Mutations in a minibinder against a Gemmatimonadaceae DUF302 domain-containing protein

Target sequence: MTLPSPYAVPDLLDRLSALVVARELVVFARIEFSHDATAAGLTLSPMAQLVFGHPRGGTPVLAAAPLAGLELPLRALAWTDADANVWLSYVDPAELQDRYALPDSQAAGLQIIHELCLHAVA

Starting binder, 66 residues: SPSEEEIEDLERRGREYIGDDPEAYGAFQRHLEMFKNAKSEERREAIREMLEKLLEEGEEELRRRQ

Here is the predicted structure of the unmutated complex.
């Protein structure tokens, strides 16, 4: 899933982070890829990732399907293409459900990323 | 580039489904300006899909009020 963003990468993740917190979810990490690249003397177009979720929903999934921990908690990537366009990308929850054989009740809890990302780019 | 006809259709639907919600209408107009200014077909198509999602949300919200 890839959505067009009118917001620059830092503002886009600030908006997403605020929406996550407003839904009483937890922001676990913000990974500043392009900032880290600059600190290492390298260049990367603006890029950062937000990792988020809630242990109430996430713990039963990980207990039943430990390998899902390679791709959960939920995460969204804000990135800039070669034409300076900004995008917000995330793995479709249906793909995660299929890959890790998650029951519908657990997969339903993952669907919130669609709404969160849609409103973050709005 | 999108045709004037497509832009006029999107503008009319935006006023009809979203026009009574200033915050949602602002979001729609922001994406419509991006749509008009998109330089690649890939970017333009992604914005078109976003505009249709915003219109769908607006239509659903109006139905809830009835």
């Amino acid at each position: 899933m890839t959505l067009p963003s009118p917001y620059a990468v830092p503002d886009l993740l600030d908006r997403l982070s605020a929406l996550v917190v407003a839904r009483e979810l937890v922001v676990f990490a913000r990974i500043e890829f392009s900032h880290d690249a600059t600190a290492a003397g390298l260049t990367l177009s603006p890029m950062a990732q937000l990792v988020f979720g809630h242990p109430r929903g996430g713990t039963p999934v990980l207990a039943a399907a430990p390998l899902a921990g390679l791709e959960l908690p939920l995460r969204a990537l804000a990135w800039t293409d070669a034409d300076a366009n900004v995008w917000l990308s995330y793995v479709d929850p249906a793909e995660l459900q299929d890959r890790y054989a998650l029951p519908d009740s657990q997969a339903a809890g993952l669907q919130i990323i669609h709404e969160l990302c849609l409103h973050a780019v709005a | 580039s999108p045709s004037e006809e497509e832009i006029e259709d999107l503008e009319r639907r935006g006023r009809e489904y979203i026009g009574d919600d200033p915050e949602a209408y602002g979001a729609f107009q922001r994406h419509l300006e991006m749509f008009k200014n998109a330089k690649s077909e890939e970017r333009r198509e992604a914005i078109r899909e976003m505009l249709e999602k915003l219109l769908e949300e607006g239509e659903e919200e109006l139905r809830r009020r009835q």

The target site comprised Pro4, Ser5, Pro6 and Tyr7 near the N-terminus, Asp83 through Trp87, and Leu118 through Ala122 at the C-terminus. The binder faced it with helices 2 and 3. All structures and binding effects described here were computed, not measured. Each round mutated the baseline, the best binder up to that point.

1. R30M/R43G. Binder Arg30 packed on target Pro6 and hydrogen-bonded to Tyr7 and the Ala122 backbone. Binder Arg43 lay against target Pro4, Asn85 and Trp87 and hydrogen-bonded to the Ser5 and Val86 backbone. The pair left a much weaker predicted binder, with no reliable pose. Neither replacement side chain could supply those bonds, and glycine presumably also gave up the packing.

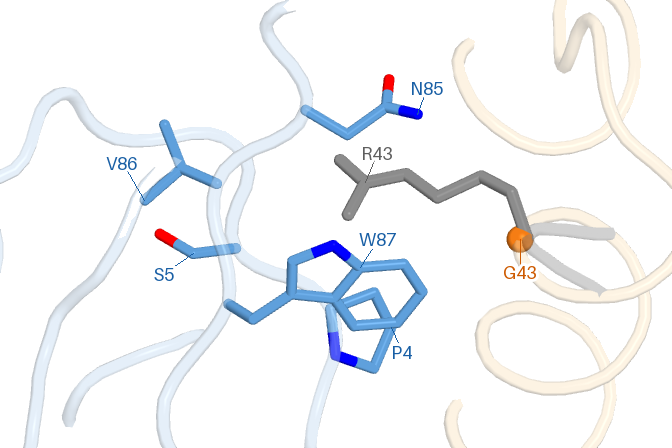
R43G overlaid on the earlier pose near target Pro4, Asn85 and Trp87, with the old side chain gray, the new residue orange and the target blue. The close-ups each come from a single predicted structure, whose polar contacts are dashed; the text follows the consensus of the predictions, so the two can differ.

2. M34A/E56R. Binder Met34 covered target Pro4, Ser5 and Pro6; Glu56 had no steady partner. Per the model, the mutations probably impaired recognition severely. No dependable complex emerged, perhaps because alanine was too short to cover the prolines, although the charge reversal may have contributed.

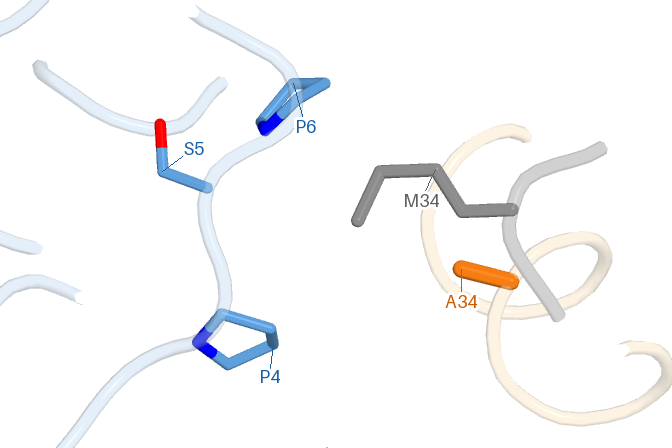
M34A beside target Pro4, Ser5 and Pro6.

3. R30V/M34L/R43M. This round replaced both binder arginines of round 1 and the methionine covering target Pro4 through Pro6. The complex was likely far looser than with the baseline, and its geometry was uncertain. Nonpolar replacements of this size apparently could not offset the arginines' hydrogen bonds.

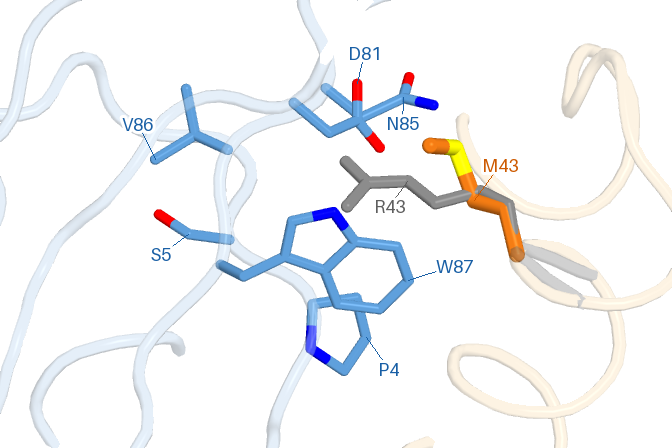
R43M overlaid on the earlier pose near target Pro4, Asn85 and Trp87.

4. R43F/M50F. Binder Arg43 contacted target Pro4, Asn85 and Trp87, while Met50 rested on target Leu118 and Val121. The variant improved predicted binding and became the baseline. Phe43 kept the packing without the backbone hydrogen bonds, and Phe50 additionally reached target Ala122. Binder Glu42 gained target Trp87, while binder His31 lost its packing. Broad rings plausibly suited these largely nonpolar patches, though their contributions were not separated.

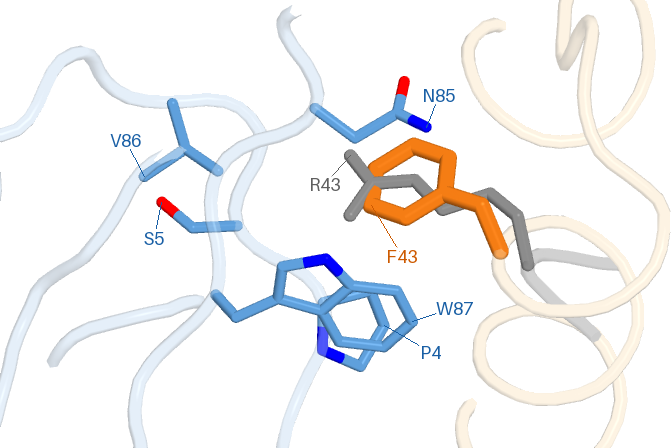
R43F beside target Pro4, Asn85 and Trp87.

5. A27I/I47L. Binder Ala27 touched target Ala122, and Ile47 touched target Pro4. The mutations left a weaker predicted binder. Both kept their partners; elsewhere, binder Arg30 and His31 gained packing and Met34 lost target Ser5. These contacts did not explain the decline.

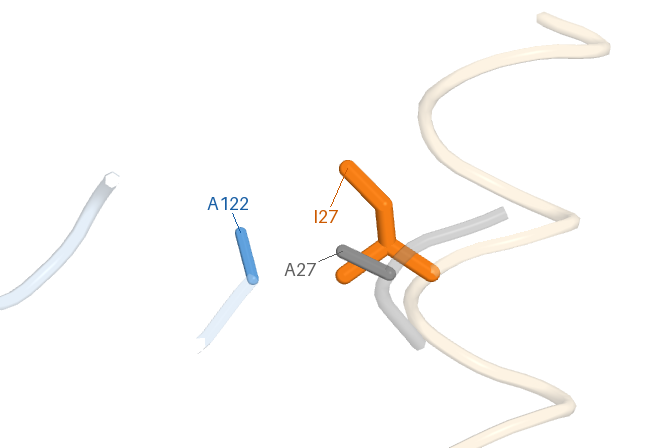
A27I beside target Ala122.

6. M34Q/F43R/F50W. Binder Met34 lay on target Ser5 and Pro6, Phe43 on Pro4, Asn85 and Trp87, and Phe50 on Leu118, Val121 and Ala122. Per the model, recognition was probably impaired. Arg43 recovered its hydrogen bonds, but Gln34 kept only target Pro6, Trp50 kept only Ala122, and binder Glu42 left target Trp87. Tryptophan may have been too large to seat against target Leu118 and Val121.

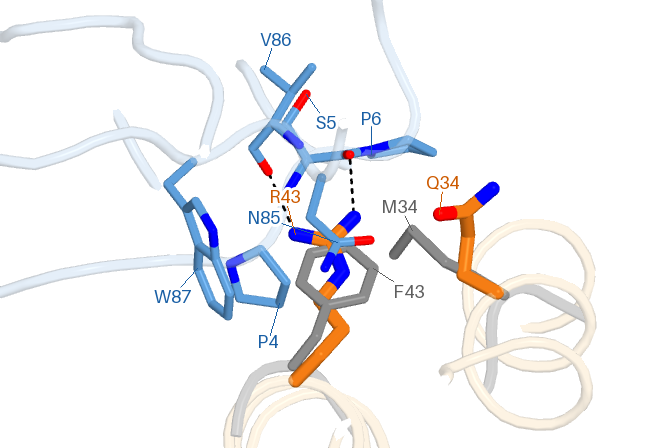
F43R and M34Q near target Pro4, Pro6, Asn85 and Trp87.

7. F43L/A46P/I47K. All three binder residues packed on target Pro4, with Phe43 and Ala46 also meeting Trp87. The mutant complex was likely much looser and could not be placed reliably. Proline may have distorted helix 3, while lysine put a charge at a nonpolar contact and leucine offered less surface.

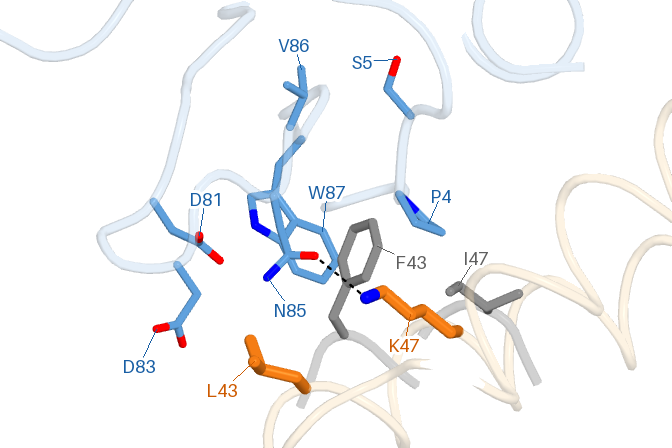
F43L and I47K near target Pro4, Asn85 and Trp87.

8. H31A/E42N/F50H. Binder His31 hydrogen-bonded to the target Val121 backbone, Glu42 leaned on target Trp87, and Phe50 covered the target's C-terminal patch. The variant sharply reduced predicted binding, leaving the pose unresolved. Loss of the His31 bond and a more polar ring at position 50 were both plausible causes.

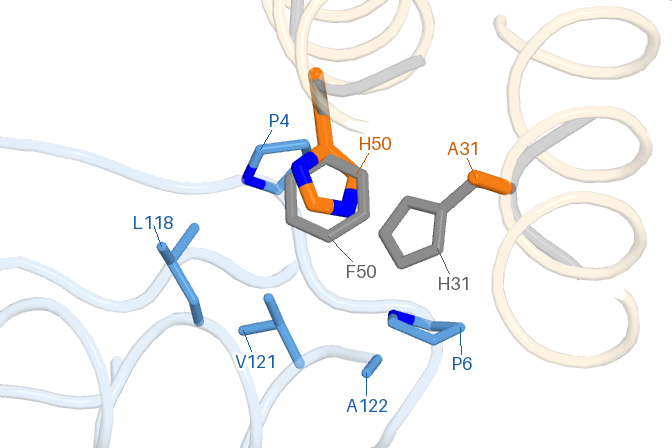
F50H and H31A overlaid on the earlier pose near target Pro6, Leu118, Val121 and Ala122.

9. A27R/F43Y/F50M. Binder Ala27 and Phe50 shared target Ala122, and Phe43 packed on target Pro4, Asn85 and Trp87. The mutations left a far weaker predicted binder with no settled pose. Because the starting design had accommodated Met50, suspicion fell partly on the bulky Arg27 or the added hydroxyl of Tyr43.

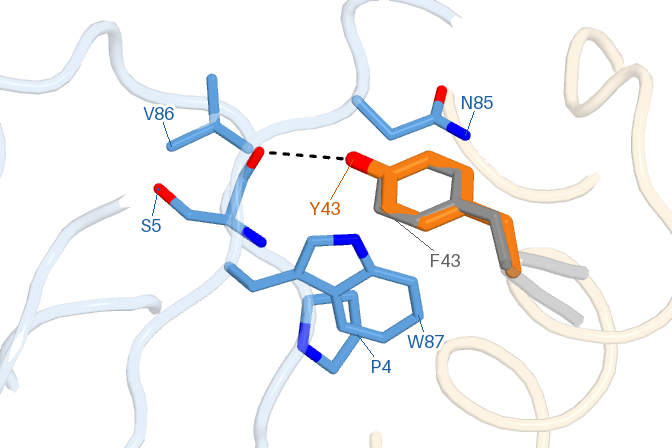
F43Y near target Pro4, Asn85 and Trp87.

10. M34L/K39R/I47V. Binder Met34 contacted target Ser5 and Pro6, Ile47 contacted target Pro4, and Lys39, in the loop between helices 2 and 3, had no steady partner. Per the model, the mutations probably enhanced recognition, and all were carried forward. Leu34 kept target Pro6, Val47 kept Pro4, and Arg39 reached Asp83, where opposite charges may have helped. Binder Arg30 and His31 gained packing on target Tyr7 and Pro6, respectively, suggesting that compact neighbors let helix 2 settle.

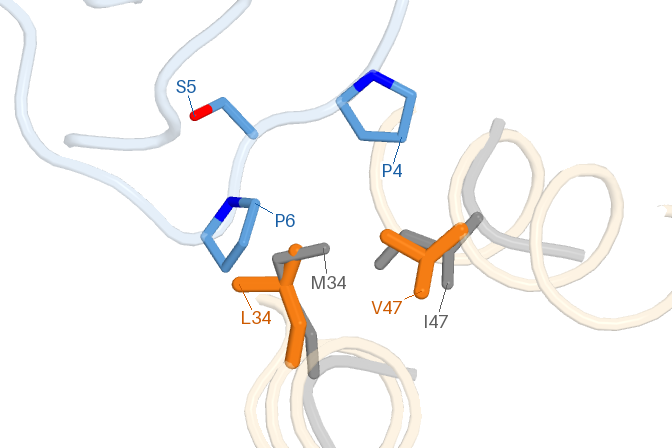
M34L and I47V beside target Pro4, Ser5 and Pro6.

11. R44E/E49Q/K53Y. None of these binder residues steadily touched the target in the baseline. The mutant complex was likely tighter, and it became the new baseline. Tyr53 packed on target Leu118, plausibly extending the nonpolar interface. Binder Arg39 gained a hydrogen bond to the target Ala84 backbone, and binder Phe50 re-engaged target Ala122. Glu44 and Gln49 made no lasting contact, though indirect effects remained possible.

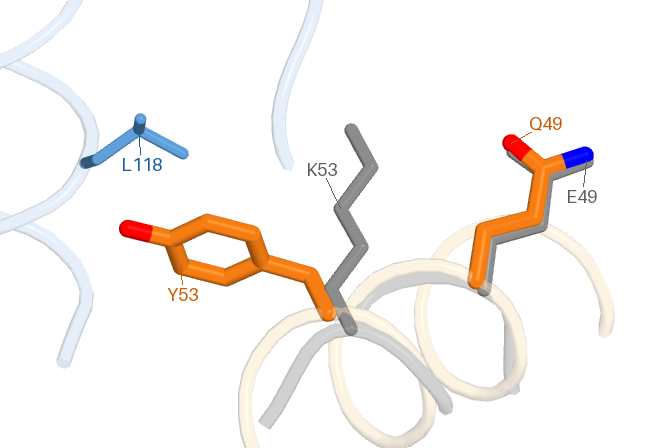
K53Y and E49Q, with target Leu118.

12. R30K/R39Q/F50I. Binder Arg30 hydrogen-bonded to target Tyr7 and Ala122, despite lying near the like-charged target Arg15. Binder Arg39 engaged target Asp83 and Ala84, and Phe50 covered Leu118, Val121 and Ala122. The variant greatly reduced predicted binding. Lys30 packed without hydrogen bonds, Gln39 only grazed target Asp83, and Ile50 met Pro4 instead. Binder Ala27 lost target Ala122, and binder Ser40 lost its bond to target Asn85. The grip apparently loosened at both ends of the site.

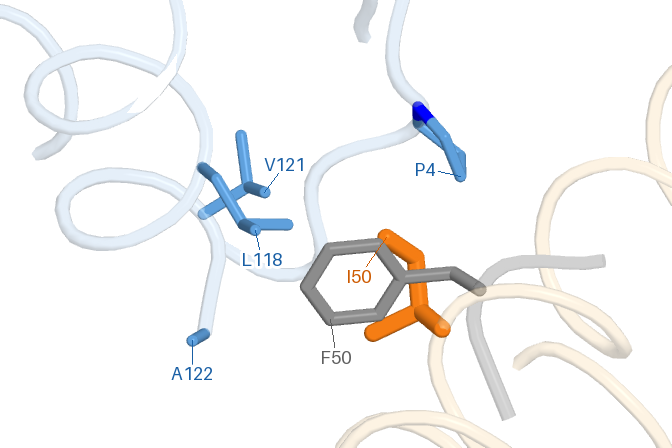
F50I near target Pro4, Leu118, Val121 and Ala122.

13. L34K/F50R. Binder Leu34 rested on target Pro6, and Phe50 on the target's C-terminal patch. The pair left a much weaker predicted binder. Lys34 still touched target Pro6, but Arg50 abandoned the patch for Pro4. Binder Tyr53 lost target Leu118, and binder Arg39 lost its backbone bond. Charged side chains probably suited these nonpolar surfaces poorly.

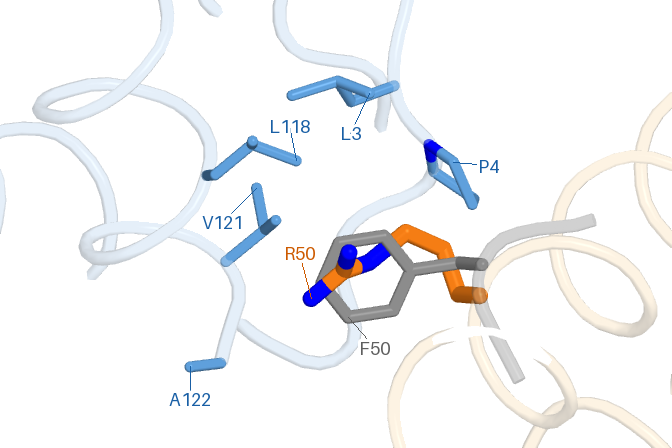
F50R near target Pro4, Leu118, Val121 and Ala122.

14. H31M/L34V/R39L. Binder His31 packed on target Pro6 and Ala122 and hydrogen-bonded to the Val121 backbone; Leu34 met target Pro6, and Arg39 met Asp83 and Ala84. Per the model, recognition probably suffered heavily. Met31 packed on target Pro4 and Pro6, Val34 retained Pro6, and Leu39 merely brushed Asp83 and Asn85. Binder Ser40 also lost its bond. Nonpolar packing seemingly could not replace the polar anchors.

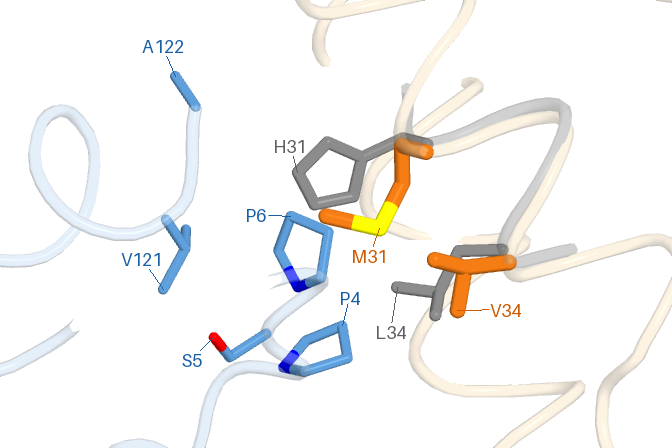
H31M and L34V near target Pro4, Pro6, Val121 and Ala122.

15. R39Q/F50Y. Binder Arg39 held target Asp83 and Ala84, while Phe50 covered target Leu118, Val121 and Ala122. The complex was likely about as tight as with the baseline, which was retained. Gln39 had no steady contact and binder Ser40 lost its bond, but Tyr50 preserved the packing and hydrogen-bonded to the target Leu118 backbone. Either gain and loss cancelled, or neither mattered much. Since R39Q was tolerated here, it probably did not alone explain round 12.

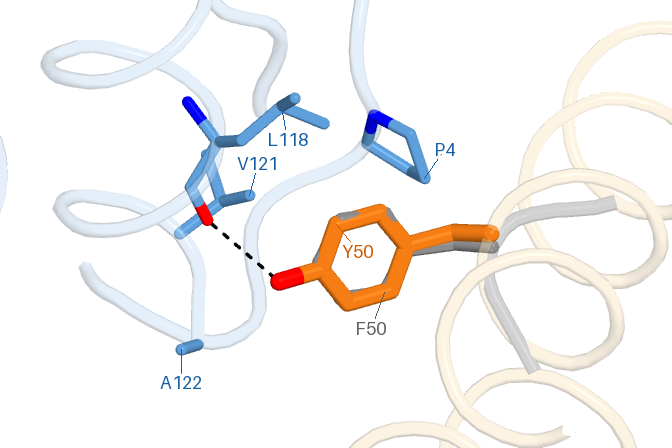
F50Y near target Leu118, Val121 and Ala122.

16. R30K/Y53R. Binder Arg30 hydrogen-bonded to target Tyr7 and the Ala122 backbone, and Tyr53 lay on target Leu118. The variant reduced predicted binding. Lys30 packed on target Pro6 and Tyr7 but again formed no hydrogen bonds, suggesting that charge alone could not replace arginine's branched head group. Arg53 still touched target Leu118, while binder Phe50 lost target Ala122.

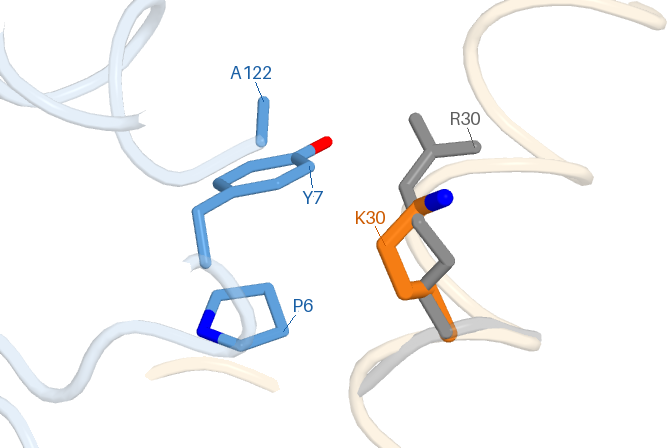
R30K beside target Pro6, Tyr7 and Ala122.

The best design came from round 11 and carried M34L/K39R/R43F/R44E/I47V/E49Q/M50F/K53Y. It was predicted to bind far better than the starting design, with a confidently modelled interface.

Final binder: SPSEEEIEDLERRGREYIGDDPEAYGAFQRHLELFKNARSEEFEEAVRQFLEYLLEEGEEELRRRQ

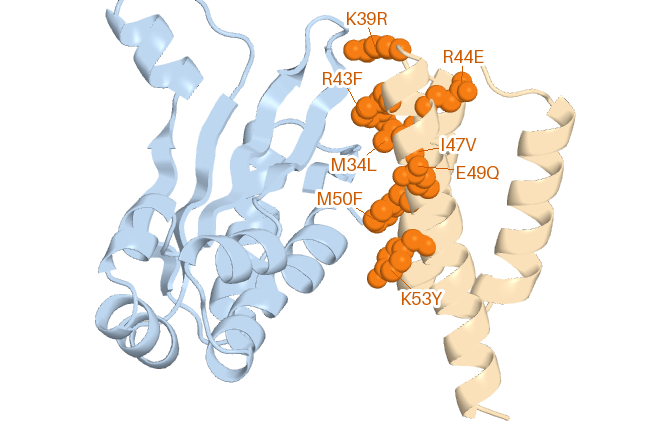
The final complex, with the target pale blue, the binder pale orange and side chains differing from the start as orange spheres.

With the caveat that mutations were always tested in groups, the predictions favored aromatic packing flanked by polar anchors. On binder helix 3, they favored Phe43 against target Pro4 and Trp87, Phe50 (or possibly tyrosine) over target Leu118, Val121 and Ala122, and Tyr53 beside target Leu118. Compact nonpolar residues suited binder positions 27, 46 and 47, and leucine suited position 34, over target Pro6. Binder Arg30 and His31 supplied hydrogen bonds to target Tyr7 and the C-terminal backbone, and every variant replacing either fared worse. Binder Arg39, facing target Asp83, appeared useful but less essential. The predictions disfavored variants with bulk at binder position 27, charge at 34, 47 or 50, proline at 46, glycine or aliphatic residues at 43, or tryptophan, histidine or isoleucine at 50.